The target is an acyl-CoA thioesterase from Nitriliruptor sp., and the binder is a small designed protein. All structures and binding changes described here come from a structure prediction model and its view of the interface; nothing was measured in the lab.

Target sequence: MPTTLRVRFHELDPYGHVNHAVYLTYLEVARIDHLAARGIDLLELAGRTGAQLVVAGIEVDELAAAVAGDELTVTCTLQERRRASARFVQEIHREASVLVRARVRTAMIDPAGRAVALPEELVTAMEGPVAR
Starting binder sequence: SVDVPGRVTDAASARRLHRRFVRRVAREDGPASPLADIAEALLERELARARASPGIRAVEIRLVPLGPRRLVFSSRFLSADDLH

Predicted complex (target, then binder):
């Protein structure tokens, strides 16, 4: 399920385009929404397990700039799941145009900073349908 | 394209890595690269996450510019044990 949001004025750089760092936030919100739609609250999971889902790698292509007032759709698709990590393909769209394309590898990290297996409930959510 | 690796322990080391990346991208693509801002944001986020994680001493970072609009970033948290 894609996330829809509107570019706000305070998110602009001096040239009137979206500050490039803000794209990272848009991508993050869409991953959070993807999991929430499938029944996983990442904050609750972290509190209960002591482990956090973090970004371990990201490839970002900025194909075009967004401007104030743009209504954007941010997609999130699971591309690959490994025992301790998962890769998402994400795009930021303005209507039919792709503005940003990203590939995001997330990993589950324990309090000691070591990668651990993704909890079974998280794996089920990542690979499952949207909760009704 | 040659990566720009570094180990980030604090804001100063993050700024030094960012300056190295900016200089590299400026040589290849000119001084006004969108990748510089994205790299800065990624470094700030990773440092903040490392500081919020008990037992983490540093973050091993790789930044790879693959043309004027494409950035590859990876990070790995390092504990005190990882540094010995």
């Amino acid at each position: 399920m894609p996330t829809t949001l509107r570019v706000r004025f305070h998110e602009l750089d001096p040239y009137g385009h979206v500050n490039h760092a803000v794209y990272l936030t848009y991508l993050e919100v869409a991953r959070i929404d993807h999991l929430a739609a499938r029944g996983i609250d990442l904050l609750e999971l972290a509190g209960r397990t002591g482990a956090q889902l973090v970004v371990a790698g990201i490839e970002v292509d900025e194909l075009a700039a967004a401007v104030a007032g743009d209504e954007l759709t941010v997609t999130c698709t699971l591309q690959e799941r490994r025992r301790a990590s998962a890769r998402f393909v994400q795009e930021i769209h303005r209507e039919a145009s792709v503005l940003v394309r990203a590939r995001v590898r997330t990993a589950m990290i324990d309090p000691a900073g070591r990668a651990v297996a993704l909890p079974e409930e998280l794996v089920t959510a990542m690979e499952g349908p949207v909760a009704r | 394209s040659v990566d720009v690796p570094g180990r980030v322990t604090d804001a100063a080391s993050a700024r030094r890595l960012h300056r190295r990346f900016v200089r590299r991208v400026a040589r290849e693509d000119g001084p006004a690269s969108p990748l510089a801002d994205i790299a800065e944001a990624l470094l700030e986020r990773e440092l903040a996450r490392a500081r919020a994680s008990p037992g983490i001493r540093a973050v091993e970072i790789r930044l790879v510019p693959l043309g004027p609009r494409r950035l590859v970033f990876s990070s790995r948290f390092l504990s005190a044990d990882d540094l010995h």

## Trial 1: F73L and F77Q

Two mutations in the binder's strand 3, F73L and F77Q, are made together on the starting design. The predicted effect is strongly negative, and the parent sequence stays as it was. In the parent, Phe73 pairs backbone to backbone with the target's Ile58 and rests its ring against it, while Phe77 only just reaches the target's Gly113. With both changed, the model no longer places the binder with confidence, so there are no new contacts to interpret. Both mutations reduce aromatic surface, which may matter, but the pair cannot show which one does the damage.

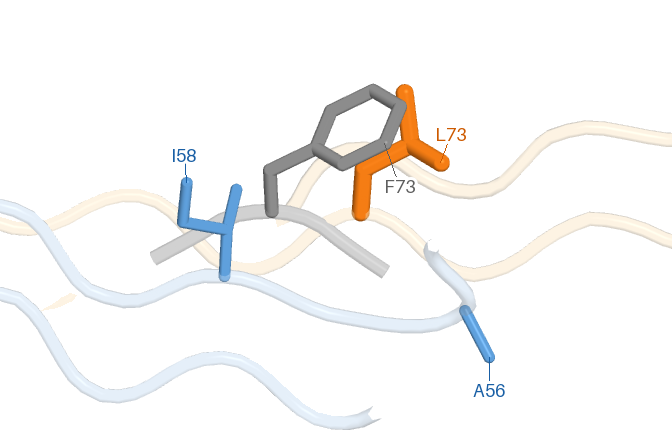
F73L in close-up, with the old side chain in gray, the new one in orange, and the target's Ala56 and Ile58 in blue. Only one of the repeated predictions is pictured each time, with dashes for its possible hydrogen bonds; the description keeps to bonds found in a majority of the models.

## Trial 2: D37Q

Asp37 sits on the binder's helix 2, against the target's His20. D37Q has a positive predicted effect and becomes part of the parent sequence. Where Asp37 simply rests on His20, Gln37 keeps that contact and its side chain adds a hydrogen bond to the His20 backbone. Elsewhere, the binder's Phe77 now touches the target's Ile109. One likely reason for the gain is the loss of a negative charge, since the target has an acidic residue of its own, Asp13, in this area.

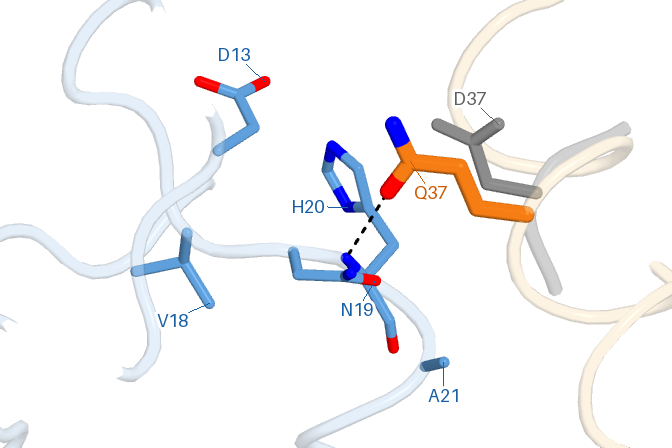
D37Q in close-up, with the target's Asp13, Val18, Asn19, His20 and Ala21.

## Trial 3: R49P and L71W

This trial pairs R49P, on helix 2, with L71W, on strand 3. Its predicted effect is strongly negative, so neither mutation is kept. Residue 49 touches the target's Val54 before and after. Trp71 keeps Leu71's backbone pairing with Val60 and appears to gain a good deal: contact with Leu24, Ile58 and Val60, and a hydrogen bond to Glu62. Yet the binder's Gln37 loses its hold on His20, and Ile38 loses Leu24. Proline fits poorly inside a helix, which may explain the shift, although the bulky tryptophan could equally be responsible.

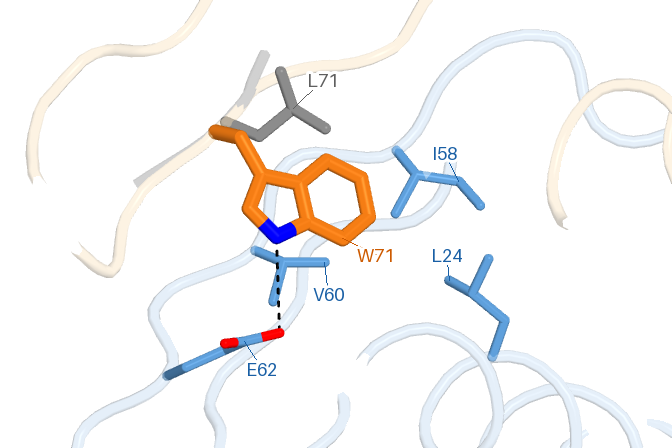
L71W in close-up, with the target's Leu24, Ile58, Val60 and Glu62.

## Trial 4: Q37E

Q37E returns a negative charge to position 37 on helix 2. The predicted effect is negative, and Gln37 stays. Glu37 still touches the target's His20 and still makes a side-chain hydrogen bond to its backbone, so that bond alone cannot account for the preference for glutamine. What differs is charge: Glu37 lies close to the target's Asp13, and two acids side by side probably repel. The binder's Phe77 also loses its contact with Ile109.

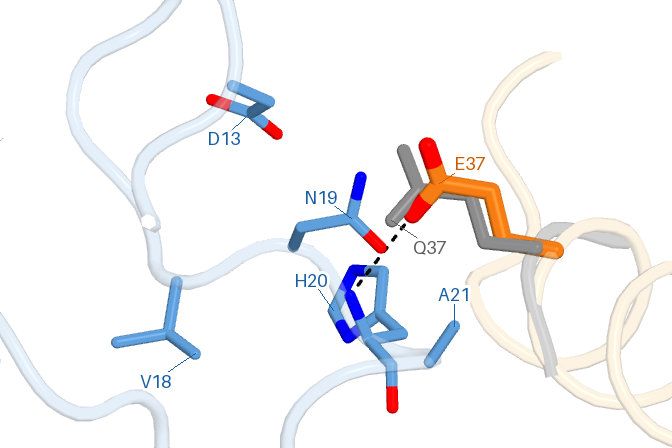
Q37E in close-up, with the target's Asp13, Val18, Asn19, His20 and Ala21.

## Trial 5: F73E

Here Phe73, on strand 3, is changed alone, to glutamate. F73E makes almost no predicted difference, and the parent sequence is retained. The backbone pairing with the target's Ile58 survives, while the ring's contact with Ile58 disappears. Since that pairing does not depend on the side chain, it may be what matters most at this position.

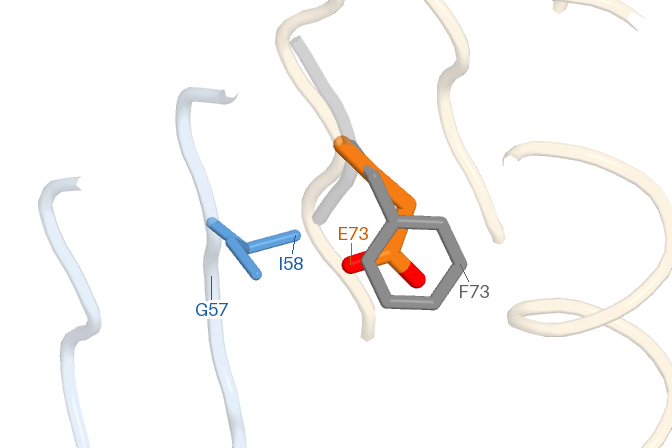
F73E in close-up, with the target's Gly57 and Ile58.

## Trial 6: F73I and F77E

F73I and F77E, both on strand 3, are tested together. The predicted effect is strongly negative, and the parent sequence does not change. Beforehand, Phe73 pairs with and rests on the target's Ile58, and Phe77 touches Ile109. Afterwards the model gives no trustworthy placement for the binder. Position 73 has just tolerated a glutamate, so suspicion falls on F77E, which puts a charge where an aromatic ring met a greasy isoleucine. Without F77E on its own, that remains an inference.

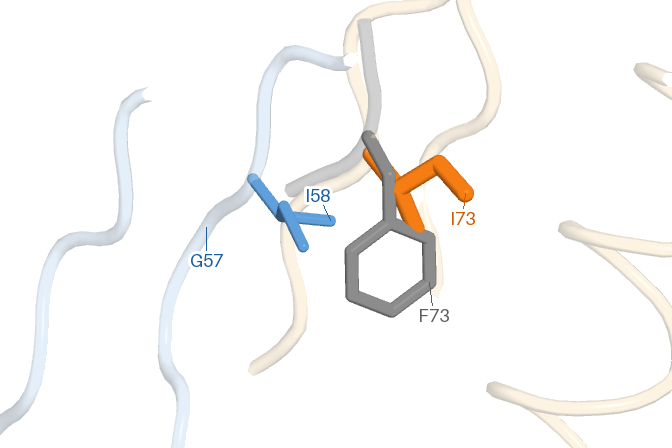
F73I in close-up, with the target's Gly57 and Ile58.

## Trial 7: R49I

R49I replaces a charged side chain on helix 2 with a greasy one. The predicted effect is strongly positive, and Ile49 joins the parent sequence. Both residues touch the target's Val54, so the difference lies in the kind of contact: isoleucine probably suits a valine better than arginine does, with no charge to bury. Other contacts shift too. The binder's Ile38 reaches Val60, its Ile56 reaches Ala112, and its Arg70 is no longer crowded by the target's Arg103.

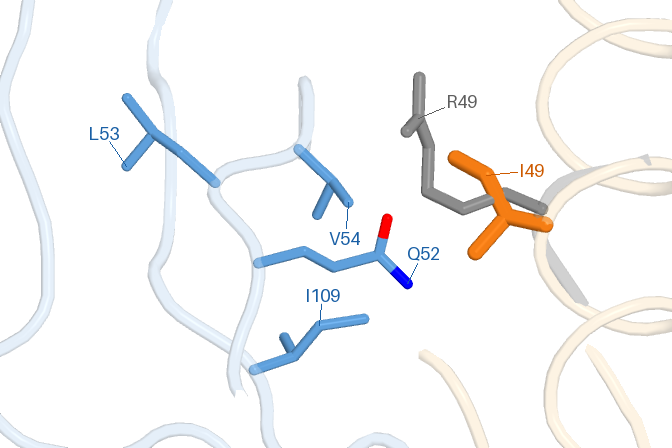
R49I in close-up, with the target's Gln52, Leu53, Val54 and Ile109.

## Trial 8: Q37P

Position 37 on helix 2 is tried again, now as Q37P. The predicted effect is close to nil, and Gln37 is kept. Pro37 still touches the target's His20 but cannot make the side-chain hydrogen bond to its backbone. Two neighbours on the binder also lose contacts, Ile38 with Val60 and Ala41 with Ala21. That so little changes suggests that being uncharged counts for more here than the hydrogen bond does.

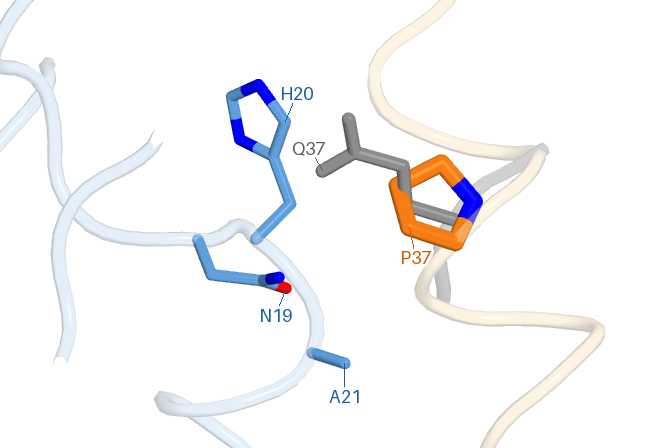
Q37P in close-up, with the target's Asn19, His20 and Ala21.

## Trial 9: G55E and S74E

G55E lies in a binder loop and S74E on strand 3. Together they leave the prediction about where it was, and neither is carried forward. Gly55 pairs backbone to backbone with the target's Pro111; Glu55 gives that up and touches Ala112 instead. Residue 74 stays at the edge of Ala56, Gly57 and Arg105 in either form. Exchanging one modest loop contact for another may explain the flat result, though opposing effects from the two mutations could also cancel.

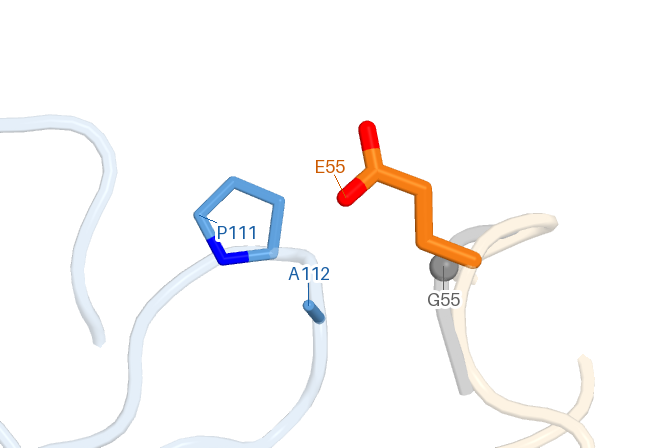
G55E in close-up, with the target's Pro111 and Ala112.

## Trial 10: E46D

E46D shortens an acidic side chain on helix 2 and keeps its charge. No real change is predicted, and Glu46 remains. Both versions come only marginally near the target's Val55, so there is little for the mutation to disturb. The one new contact is elsewhere, a hydrogen bond from the binder's Ser53 to the target's Gln52.

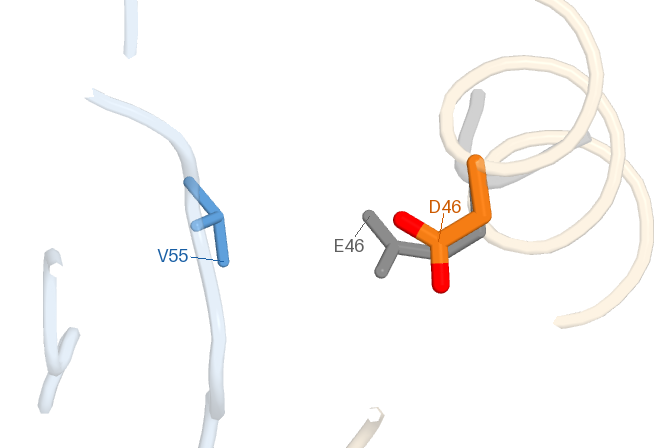
E46D in close-up, with the target's Val55.

## Trial 11: R70E and S74N

On strand 3, R70E reverses a charge and S74N swaps one small polar residue for a larger one. The predicted effect is strongly negative, and the parent sequence stands. Arg70 rests on the target's Asp61 and forms a salt bridge with it; Ser74 has only fringe contacts. After the change the model loses confidence in how the binder sits. Setting a glutamate against Asp61 would replace attraction with repulsion, which makes R70E the likelier cause, but S74N was not tested separately.

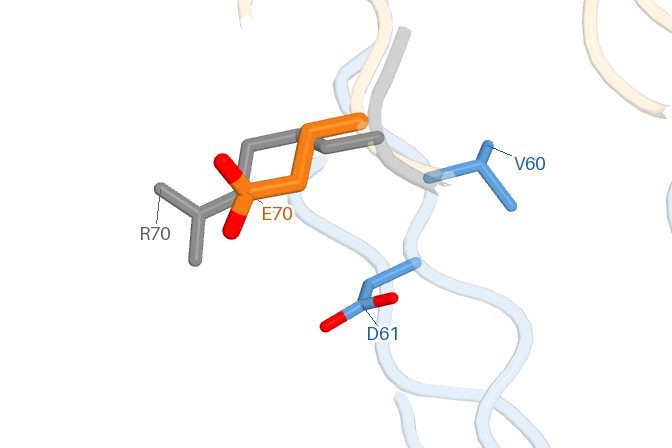
R70E in close-up, with the target's Val60 and Asp61.

## Trial 12: R45K

R45K, on helix 2, exchanges one positive side chain for another. The prediction hardly moves, and Arg45 is kept. Arginine touches the target's Leu24, hydrogen-bonds to Thr25 and forms a salt bridge with Glu28. Lysine retains only the salt bridge. The positive charge facing Glu28 may therefore be the part that counts.

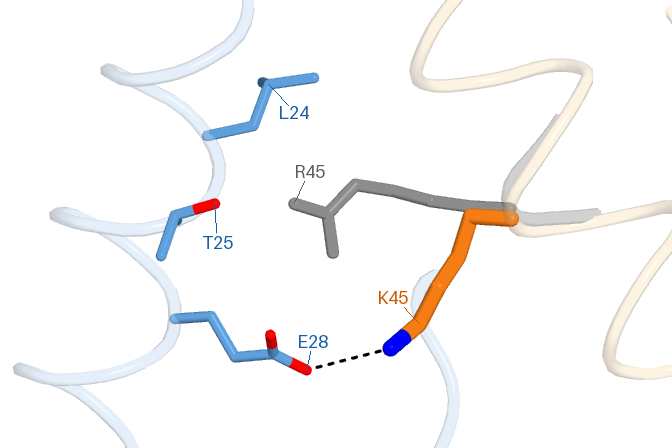
R45K in close-up, with the target's Leu24, Thr25 and Glu28.

## Trial 13: P34N and F73W

P34N, on helix 2, is combined with F73W, on strand 3. The predicted effect is negative, and both original residues stay. On paper little is lost: Asn34 still touches the target's His20 and adds a hydrogen bond to it, and Trp73 keeps both the backbone pairing and the contact with Ile58. The binder's Arg70 does drift back towards the target's Arg103, an unfavourable meeting of like charges. Otherwise the contacts do not explain the drop, nor show which mutation causes it.

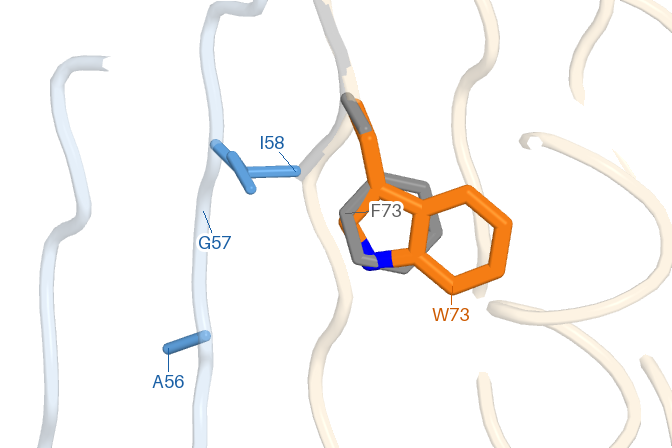
F73W in close-up, with the target's Ala56, Gly57 and Ile58.

## Trial 14: G55R and L66E

This trial joins G55R, in the loop, to L66E, on strand 2. It brings no clear predicted change, and neither mutation is adopted. Arg55 loses Gly55's backbone pairing with the target's Pro111, touches Ala112, and sits near Arg114, where like charges may offset the new contact. Residue 66 has no lasting contact with the target in either form.

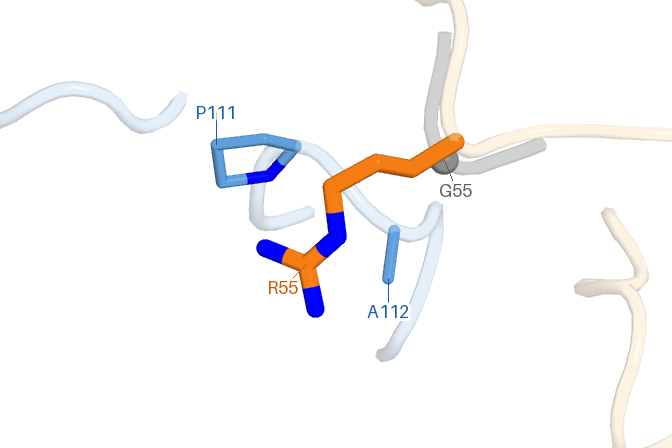
G55R in close-up, with the target's Pro111 and Ala112.

## Trial 15: S33E and G55Q

S33E, on helix 2, comes together with G55Q, in the loop. The predicted effect is positive, and both mutations enter the parent sequence. Gln55 gives up the glycine's backbone pairing but touches both Pro111 and Ala112 on the target, without bringing a charge. Glu33, which replaces a serine with no steady contact, lies near the target's Asp13, an apparent drawback. Around them, the binder's Ser53 hydrogen-bonds to the Pro111 backbone and Arg69 gains a salt bridge with Glu62, while Ala41 loses Ala21 and Arg70 loses its salt bridge with Asp61. The contacts lean towards G55Q as the helpful half, but the two were never separated.

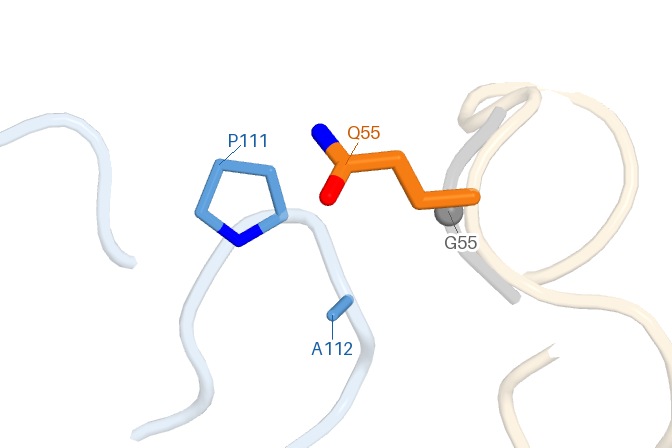
G55Q in close-up, with the target's Pro111 and Ala112.

## Trial 16: V72Y

V72Y places a larger, aromatic side chain on strand 3. The predicted effect is negligible, and Val72 stays. Tyr72 keeps the contact with the target's Glu59 and adds Ile58, and the binder's Leu66 now touches Glu59 as well. Against that, Ile38 loses Val60. These gains and losses may roughly balance.

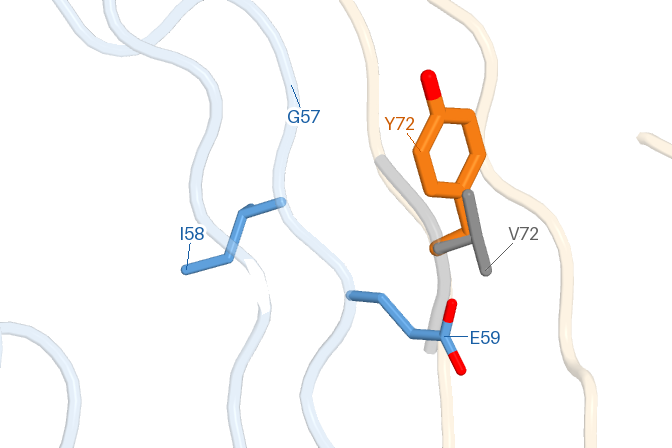
V72Y in close-up, with the target's Gly57, Ile58 and Glu59.

## The final design

The best design overall is the one from trial 15, carrying S33E, D37Q, R49I and G55Q. Its predicted improvement over the starting design is large.

Final binder sequence: SVDVPGRVTDAASARRLHRRFVRRVAREDGPAEPLAQIAEALLERELAIARASPQIRAVEIRLVPLGPRRLVFSSRFLSADDLH

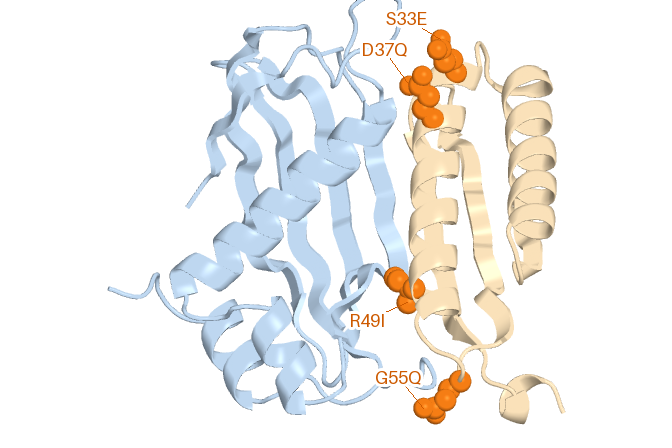
The whole final complex, with the target in pale blue, the binder in pale orange, and the side chains that differ from the start as orange spheres.

## What this target wants from a binder

The predictions favor a binder that sets one helix and one strand against the target. On the helix, position 49 wants a greasy side chain against Val54: isoleucine is the clearest single gain, while proline failed only alongside L71W. Position 37, by His20, wants an uncharged residue; glutamine and proline score alike, and both acids do worse. Position 45 wants a positive charge for Glu28. Ile38 and Leu42 supply greasy contacts with Leu24 and its neighbours, though neither was varied.

On the strand, backbone pairing with Ala56, Ile58 and Val60 appears to be the framework. Position 73 tolerates even glutamate, so its side chain seems secondary. Phe77 is best left aromatic, and Arg70 positive near Asp61 and Glu59, though the evidence for both comes from paired mutations. In the loop, position 55 accepts several side chains, and glutamine looks best, with the caveat that it arrived with S33E.

The main things to avoid are an acid at position 37 near Asp13 and, probably, one at position 70 facing Asp61. Extra contacts alone are a poor guide: L71W gained several in a pairing that was predicted to be much worse.